# An antibody Fv against a RelE/ParE family toxin

The target, a type II toxin-antitoxin system RelE/ParE family toxin from Methylocystis sp. MJC1: MSDHKLRLFWSPESEADLLDIWGEGARRFSTEIADTHLRDIHAAANRLIEHPFLSRQRDELRPGVRSIVVYPTVLFCRVAVDAVEVVRVLDGRRDLPTVFSTES

The starting Fv: VH: QVQLKQSGAELMKPGASVKISCKATGYKSRRRQIEWVKQRPGHGLEWIGEIYMIFGFANYNEKFKGKATLTADTSSNTAYMQLSSLTSEDSAVYYCARFTSEREGFSDPLPLDFWGQGTSVTVSS VL: DIQLTQSPASLSASVGETVTITCRASGNIGNGLAWYQQKQGKSPQLLVYNANKLADGVPSRFSGSGSGTQYSLKINSLQPEDFGNYYCQHIGGIPPTFGGGTKLELK

Predicted complex (target, then binder):
């Protein structure tokens, strides 16, 4: 583990996930609610910079993947030596094993 | 190939604000953050902060909080940096830069391998 | 924050010589170090990443080494186009700080 603050990265897939989440939230509720949810997701990701192991281990989905809930979504990440990468942000009611298995 | 094109040189008065643009063009790929770097003559390079284009999520070097504001326009694929309350210490060349996703292992550190041409800001005394 | 100390600050050398520039980190940064070259009036260009990996298109006369807190950039058989400024950068964390630079001049 390095002696410095971890760097936060967002995978291309997680960026696409955020678009889908925002669009669904804006359609179902409002743009204000969708924007607030994205800010909550960002805030949770930033907490992982300082406290990466607040996230829960999810090796059953993919080796090395961890998660943190931002209701109704789940933020999935990996923790590296110098970084936290958000790999996916998914609705927690989805069939998560199936979603992760189709990425190959 | 990704290219970063920055707006032109600015001559500014003390106390004013300036907004610098950085437009990304090139190969179609998912977006990564745009990094901003300051270079004053004789002072080397300083990292200002980074912004994700798609939602404007920004992280700042503590030294530049309150001085720099990073924004993005996803539709034009353009990042912006606004510098406020300009002083002579803000006279510098400002670069935008990014790293390519083609080199990512998600666990590997990412170097800045695409740089804009730089934008010179001069604050008159 | 990680501070990077480059040495020397300035170096004079002749074409054909071999030079070494060093970068010391204030804390362990593993392989999270990059080297950049900047010629007068130009943007920085990546030379080395992950401490010892050459960027695409960089001549093999450049090499990086080191780990932990001590890193070096070596330039074998200097060419006229190698004169300019060199910077190290901590790339594995935040803030990704730069070293103070080394000016490489023709003797």
């Amino acid at each position: 583990m390095s002696d410095h603050k971890l760097r936060l990265f967002w995978s291309p897939e997680s960026e696409a996930d955020l678009l889908d989440i925002w669009g669904e939230g804006a359609r179902r509720f409002s743009t204000e609610i969708a924007d607030t949810h994205l800010r909550d997701i960002h805030a949770a990701a930033n907490r992982l910079i300082e406290h990466p192991f607040l996230s829960r281990q999810r090796d059953e989905l993919r080796p090395g993947v961890r998660s943190i809930v931002v209701y109704p979504t789940v933020l999935f990440c990996r923790v590296a030596v110098d970084a936290v990468e958000v790999v996916r942000v998914l609705d927690g009611r989805r069939d998560l094993p199936t979603v992760f298995s189709t990425e190959s | 190939q990704v290219q970063l094109k920055q707006s032109g040189a600015e001559l500014m008065k003390p106390g004013a604000s300036v907004k610098i643009s950085c437009k990304a063009t090139g190969y179609k790929s998912r977006r990564r953050q745009i990094e901003w770097v300051k270079q004053r003559p004789g002072h080397g390079l300083e990292w200002i902060g980074e912004i994700y284009m798609i939602f404007g999520f920004a992280n700042y070097n503590e030294k530049f909080k309150g001085k720099a504001t990073l924004t993005a326009d996803t539709s034009s694929n353009t990042a912006y940096m606004q510098l406020s309350s300009l002083t002579s210490e803000d006279s510098a060349v400002y670069y935008c830069a990014r790293f390519t996703s083609e080199r990512e292992g998600f666990s590997d550190p990412l170097p800045l391998d695409f740089w804009g041409q730089g934008t010179s800001v001069t604050v008159s005394s | 924050d990680i501070q990077l100390t480059q040495s020397p600050a300035s170096l004079s050398a002749s074409v054909g010589e071999t030079v070494t520039i060093t970068c010391r980190a204030s804390g362990n940064i593993g392989n999270g170090l990059a080297w950049y070259q900047q010629k007068q009036g130009k943007s920085p260009q990546l030379l080395v990443y992950n401490a010892n990996k050459l960027a695409d298109g960089v001549p093999s006369r450049f090499s990086g080494s080191g780990s932990g807190t001590q890193y070096s950039l070596k330039i074998n058989s200097l060419q006229p186009e190698d004169f300019g400024n060199y910077y190290c950068q901590h790339i594995g964390g935040i803030p990704p700080t730069f070293g103070g630079g080394t000016k490489l001049e023709l003797k």

The site took in the toxin's N-terminal segment and strand (His4 to Trp10), a helical surface bearing Leu18, Leu19, Leu38 and His42, and the stretch from Arg78 to Glu85. CDR-H2 lay on the helices, CDR-L3 met the N-terminus, and HC Glu35 and HC Glu50 formed salt bridges with Arg7.

HC and LC mark heavy- and light-chain residues, numbered sequentially along each chain; unmarked residues are the toxin's. All structures were predicted, and every outcome came from scoring those models, not from measurement. Each mutant was built on and compared with the working design, the best so far.

## The heavy-chain loops and CDR-L3

The first mutant, HC Arg31Ala, HC Phe57Leu, HC Asn59Asp and LC Gly93Ile, scored below the starting design. It could not be placed confidently on the toxin. Of the original residues, only HC Phe57 had made substantial contact, against Trp10, Leu18 and His42, so losing its ring was a plausible but unisolated cause.

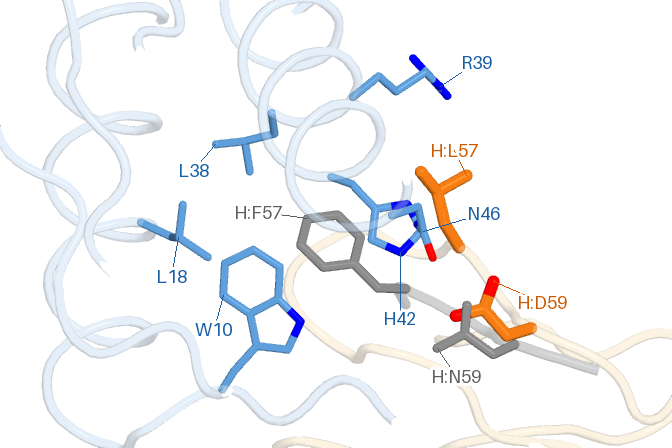
HC Phe57Leu and HC Asn59Asp near Trp10, Leu18, His42 and Asn46, with old side chains gray, new ones orange and toxin residues blue. Only one of the repeated predictions is pictured each time, with dashes for its possible hydrogen bonds; the text goes by what most predictions agree on, which may be fewer bonds.

HC Arg30Ile with LC Gly92Asn was expected to be a weaker binder, and gave no reliable pose. The arginine had rested on Pro12, while the glycine had just grazed Asp82 and Ala83. Either change could have been responsible.

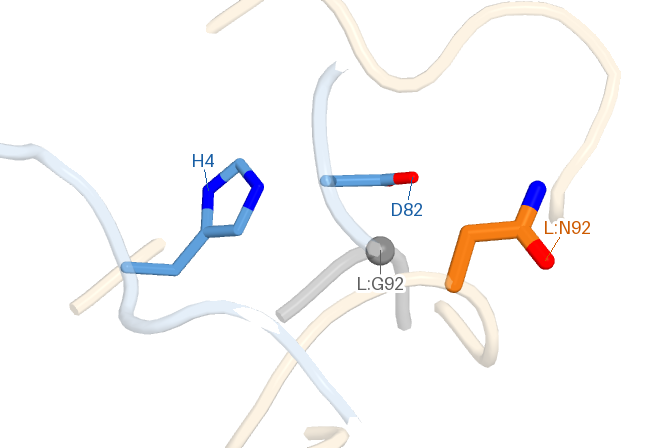
LC Gly92Asn with His4 and Asp82.

Combining HC Tyr52Ser with LC Gly27Pro, LC Gly92Asn and LC Gly93Lys also scored below the start, with the pose uncertain. The glycines had made only glancing contact. HC Tyr52, however, had lain against Phe9, Trp10 and Glu15 and hydrogen-bonded to the Trp10 backbone, a reach that serine probably could not match.

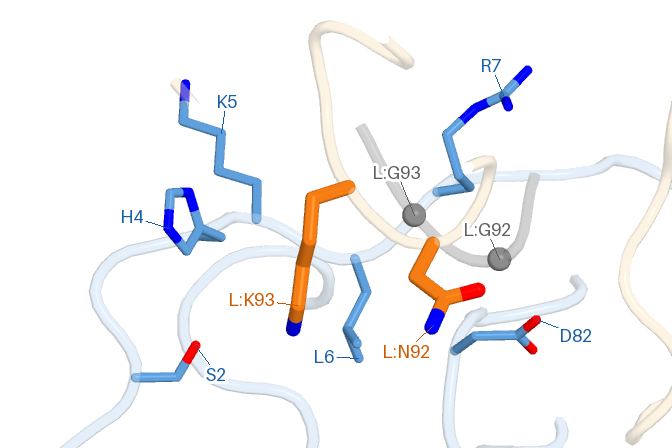
LC Gly93Lys and LC Gly92Asn near His4, Lys5, Arg7 and Asp82.

HC Ile54Phe, on its own, scored above the start and became the working design. Both side chains packed against Leu19, and HC Tyr52 lost its contact with Phe9. With no new partner to explain the gain, my inference was that the broader ring covered the leucine better.

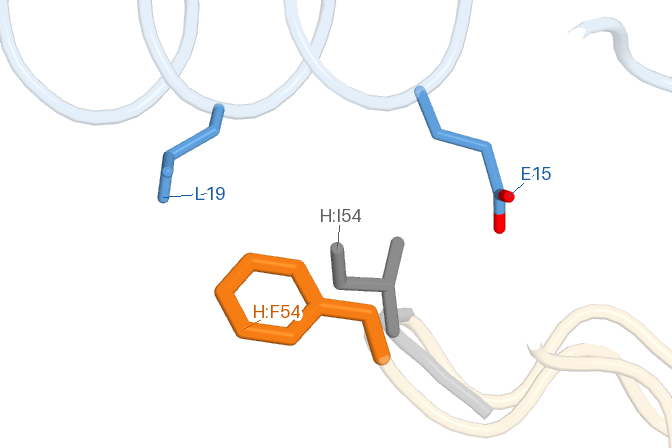
HC Ile54Phe beside Glu15 and Leu19.

LC Gly93Tyr with LC Ile94Gln was expected to be a stronger binder, and both mutations were carried forward. Where glycine had hardly engaged the toxin, the tyrosine lay against His4, Leu6 and Asp82 and hydrogen-bonded to the backbones of Val81 and Asp82. LC Gln94 had a main-chain hydrogen bond with Lys5 but lacked the isoleucine's packing on Lys5 and Arg7. LC Ile91 also gained a backbone hydrogen bond to Arg7. The loop seemed better seated, though neither mutation could be credited alone.

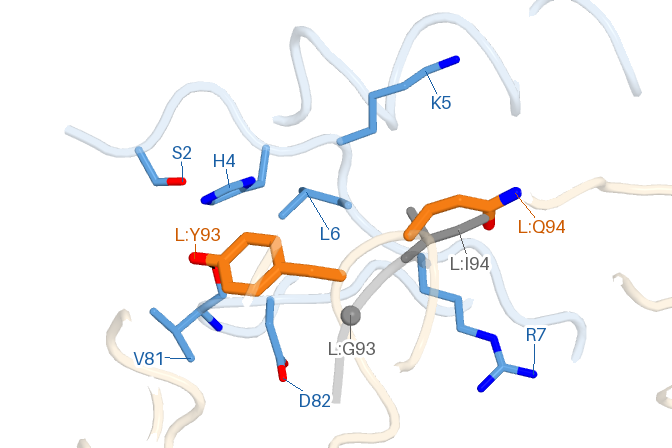
LC Gly93Tyr and LC Ile94Gln among His4, Lys5, Leu6, Arg7, Val81 and Asp82.

## CDR-H2 on the helical surface

A mutant carrying HC Arg31Asn, HC Phe55Gln, HC Ser101Tyr and LC Ile91Thr scored far below the working design. No dependable pose emerged. HC Phe55 had covered Leu18, Leu19 and Leu38, a greasy patch that would poorly suit a polar amide. But HC Ser101 had touched Phe9 and LC Ile91 had bonded to Arg7, so there were other suspects.

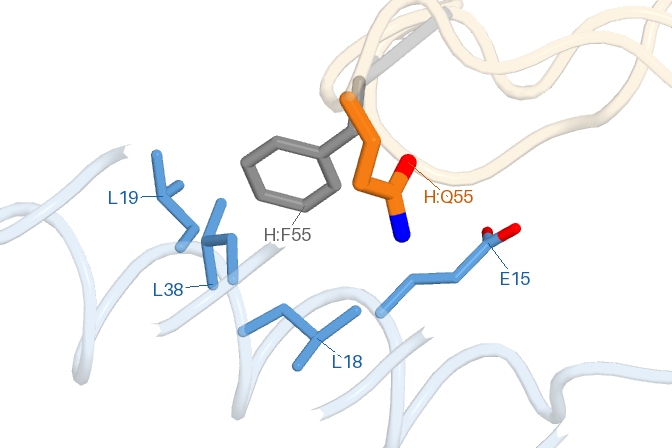
HC Phe55Gln with Glu15, Leu18, Leu19 and Leu38.

HC Tyr52Arg with LC Gly92Pro was expected to be a much weaker binder. The arginine still packed on Trp10 and formed a salt bridge with Glu15, but lost the tyrosine's hydrogen bond to the Trp10 backbone. The proline picked up contacts with Arg7 and Asp82, while LC Tyr93 lost its hold on Asp82. These gains, and new hydrogen bonds from HC Asn59 to His42 and Asn46, apparently did not repay the losses.

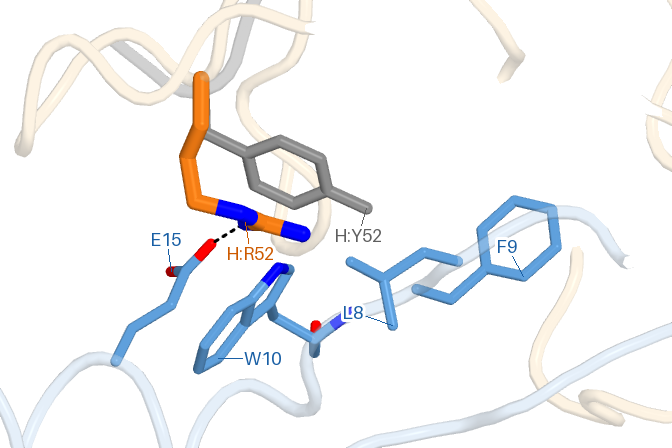
HC Tyr52Arg near Phe9, Trp10 and Glu15.

Pairing HC Phe55Gln with HC Phe57Leu put the score far below the working design and left the pose unresolved. This removed both the ring on the leucine patch and the ring against Trp10 and His42. With nothing else changed, at least one of them appeared to be important.

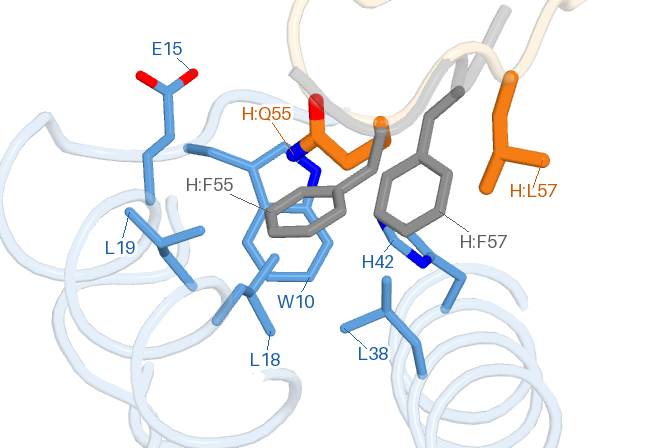
HC Phe55Gln and HC Phe57Leu with Trp10, Leu18, Leu19, Leu38 and His42.

## CDR-H1, CDR-H3 and the surroundings of Asp82

HC Lys28Arg, HC Arg31Ile, HC Gly105Pro and the reversion LC Tyr93Gly together scored above the working design and replaced it. Their own contacts explained little. HC Arg28 and HC Ile31 had no steady partner, and HC Pro105 merely brushed Glu13, giving up the glycine's backbone hydrogen bond to Arg78. LC Gly93 kept the main-chain bond with Asp82 without the tyrosine's packing.

The gains lay nearby. HC Arg32 now formed a salt bridge with Glu15 and a hydrogen bond to the Trp10 backbone, and LC His90 hydrogen-bonded to Asp82. The mutations may have helped by repositioning these neighbours.

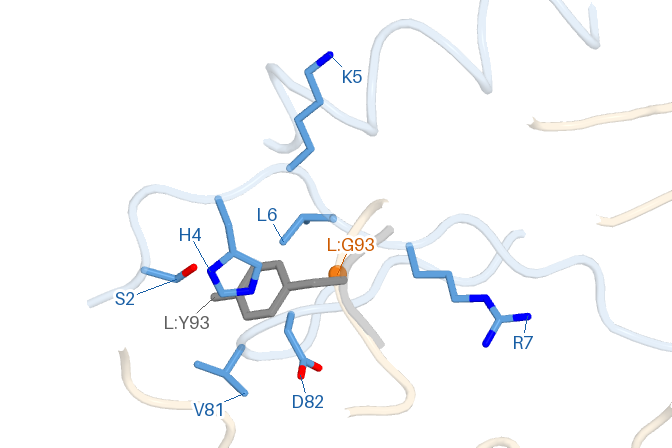
LC Tyr93Gly near His4, Leu6, Val81 and Asp82.

HC Pro105Leu with LC Asn28Ser scored about level with the working design and was not kept. The leucine found no steady partner, and the serine, like the asparagine, only skimmed the toxin. Both positions seemed peripheral.

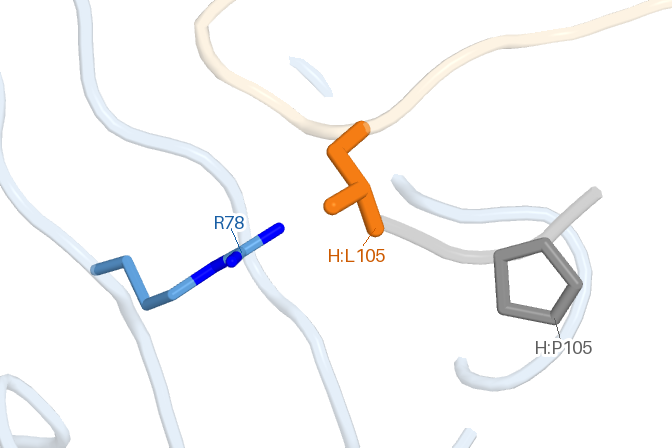
HC Pro105Leu near Arg78, with the old binder laid onto the new pose.

HC Pro105Thr with LC Gly92Lys was expected to bind more weakly. The threonine made no lasting contact. The lysine formed a salt bridge with Asp82, but LC His90 lost its hydrogen bond and packing there, and LC Ile2 came off His4. The new charge pair may simply have displaced a better arrangement.

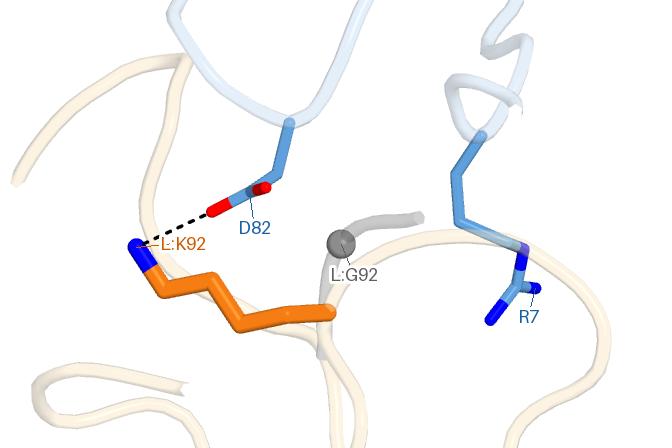
LC Gly92Lys with Arg7 and Asp82.

Alone, LC Gly92Phe scored below the working design. The ring packed against His4, Val81 and Asp82, and HC Glu62 gained a salt bridge with Lys5. Yet LC His90 again lost Asp82, and LC Gln94 lost its contact with Ile49. The nearly contact-free glycine probably left its neighbours the room they needed.

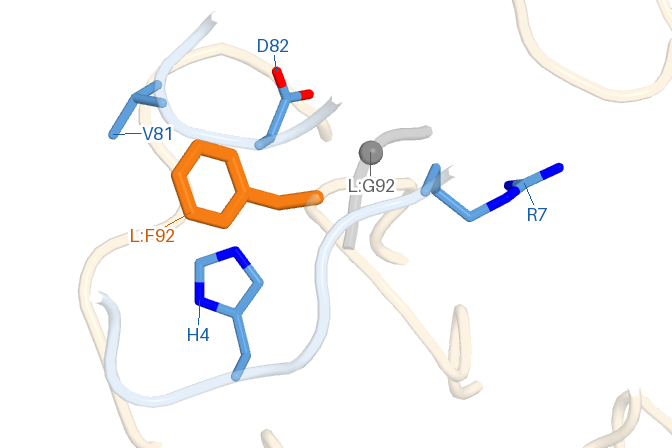
LC Gly92Phe among His4, Arg7, Val81 and Asp82.

## Around Leu8, Arg78 and the leucine patch

The single mutation HC Asn59Ile was expected to give a much weaker binder. The asparagine had lightly touched Leu8, His42, Asn46 and Ile49. Isoleucine packed on Leu8, and HC Phe106 gained contacts with Ala83 and Val84, but the hydrogen bonds from HC Tyr52 to Trp10 and from LC His90 to Asp82 disappeared. A branched, nonpolar side chain in this partly polar spot may have nudged the whole interface.

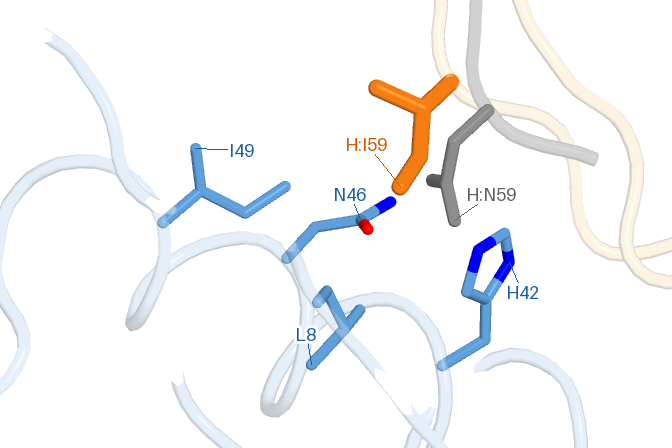
HC Asn59Ile with Leu8, His42, Asn46 and Ile49.

HC Glu104Asp left the score essentially unchanged, so the working design stood. Unlike the glutamate, which had no steady contact, the aspartate formed a salt bridge with Arg78. It also sat close to Glu85, and that repulsion perhaps cancelled the benefit.

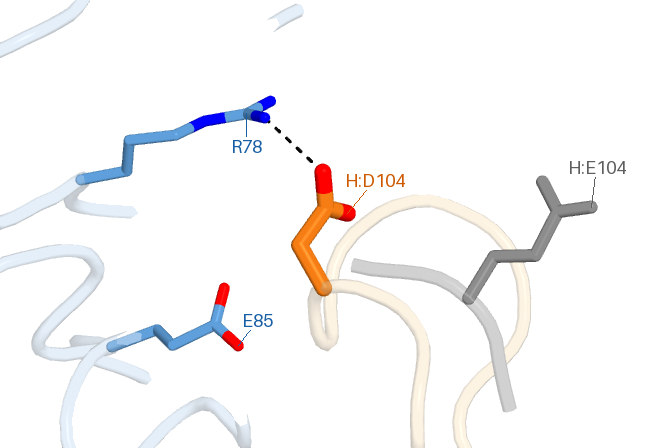
HC Glu104Asp near Arg78 and Glu85, with the old binder laid onto the new pose.

HC Phe55Ile with LC Pro96Lys scored far below the working design. The pose shifted, and the isoleucine touched Trp10, Glu15, Leu18 and Leu19 but no longer Leu38. The lysine lost the proline's packing on Arg7, and the Arg7 salt bridges with HC Glu35 and HC Glu50 broke, as did the LC His90 bond to Asp82. A positive charge beside Arg7 could well have been disruptive, although the two mutations were not separated.

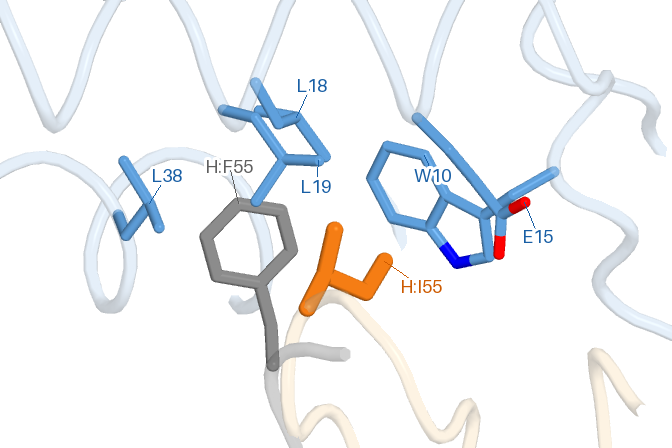
HC Phe55Ile with Trp10, Glu15, Leu18, Leu19 and Leu38.

With HC Arg32Thr, HC Phe57Leu, HC Phe106Tyr and LC Asn28His, a much weaker binder was expected, and no convincing pose was found. This mutant removed the arginine that engaged Trp10, Pro12 and Glu15 and the ring against Trp10, Leu18 and His42, and added a hydroxyl to the ring on Arg78. I suspected the first two changes most.

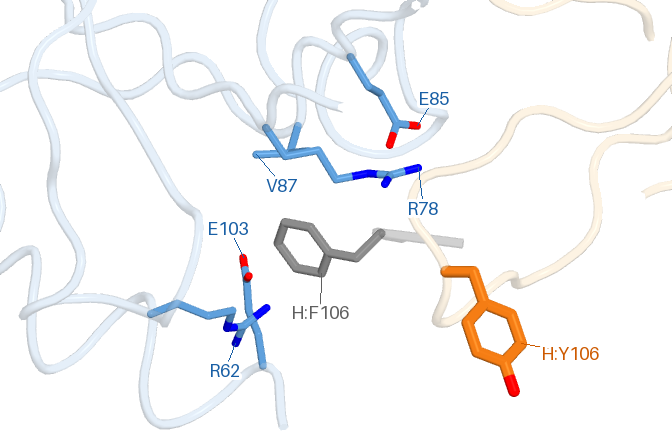
HC Phe106Tyr near Arg62, Arg78 and Glu85, with the mutant laid onto the earlier design's pose.

## The final design and what the toxin wants

The best design overall carried HC Lys28Arg, HC Arg31Ile, HC Ile54Phe, HC Gly105Pro and LC Ile94Gln. It scored far above the start, with moderate confidence in its predicted interface.

Its sequence: VH: QVQLKQSGAELMKPGASVKISCKATGYRSRIRQIEWVKQRPGHGLEWIGEIYMFFGFANYNEKFKGKATLTADTSSNTAYMQLSSLTSEDSAVYYCARFTSEREPFSDPLPLDFWGQGTSVTVSS VL: DIQLTQSPASLSASVGETVTITCRASGNIGNGLAWYQQKQGKSPQLLVYNANKLADGVPSRFSGSGSGTQYSLKINSLQPEDFGNYYCQHIGGQPPTFGGGTKLELK

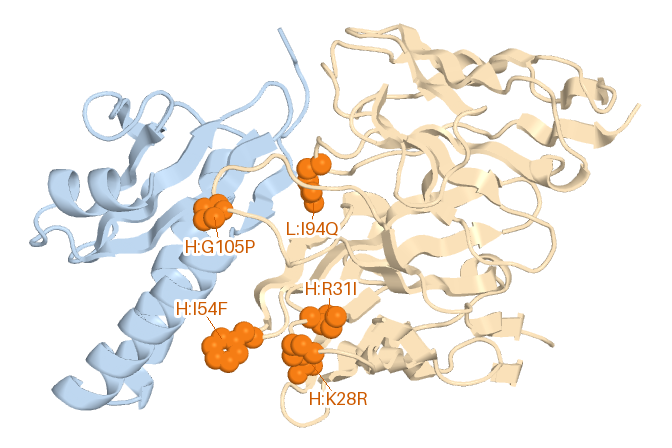
The final complex, with the toxin pale blue, the Fv pale orange and side chains that differ from the start as orange spheres.

The predictions favored an aromatic CDR-H2: HC Phe54 on Leu19, HC Phe55 across the leucine patch, and HC Phe57 and HC Tyr52 against Trp10. Of these, only position 54 was tested alone. Around this core, they favored HC Arg32 reaching Glu15 and the Trp10 backbone, and acidic HC Glu35 and HC Glu50 holding Arg7, with LC Pro96 packed alongside. In CDR-L3, the preferred arrangement had LC His90 on Asp82, glycine at LC 92, and main-chain hydrogen bonds from LC 91, 93 and 94 to Arg7, Asp82 and Lys5.

The models argued against replacing the CDR-H2 rings with non-aromatic residues, adding a side chain at LC 92, putting isoleucine in place of the polar HC Asn59 and, less certainly, placing a positive charge beside Arg7. HC 104 and 105 looked more tolerant. New salt bridges or packing did not improve the predicted binding when they cost the hydrogen bonds to Trp10 or Asp82.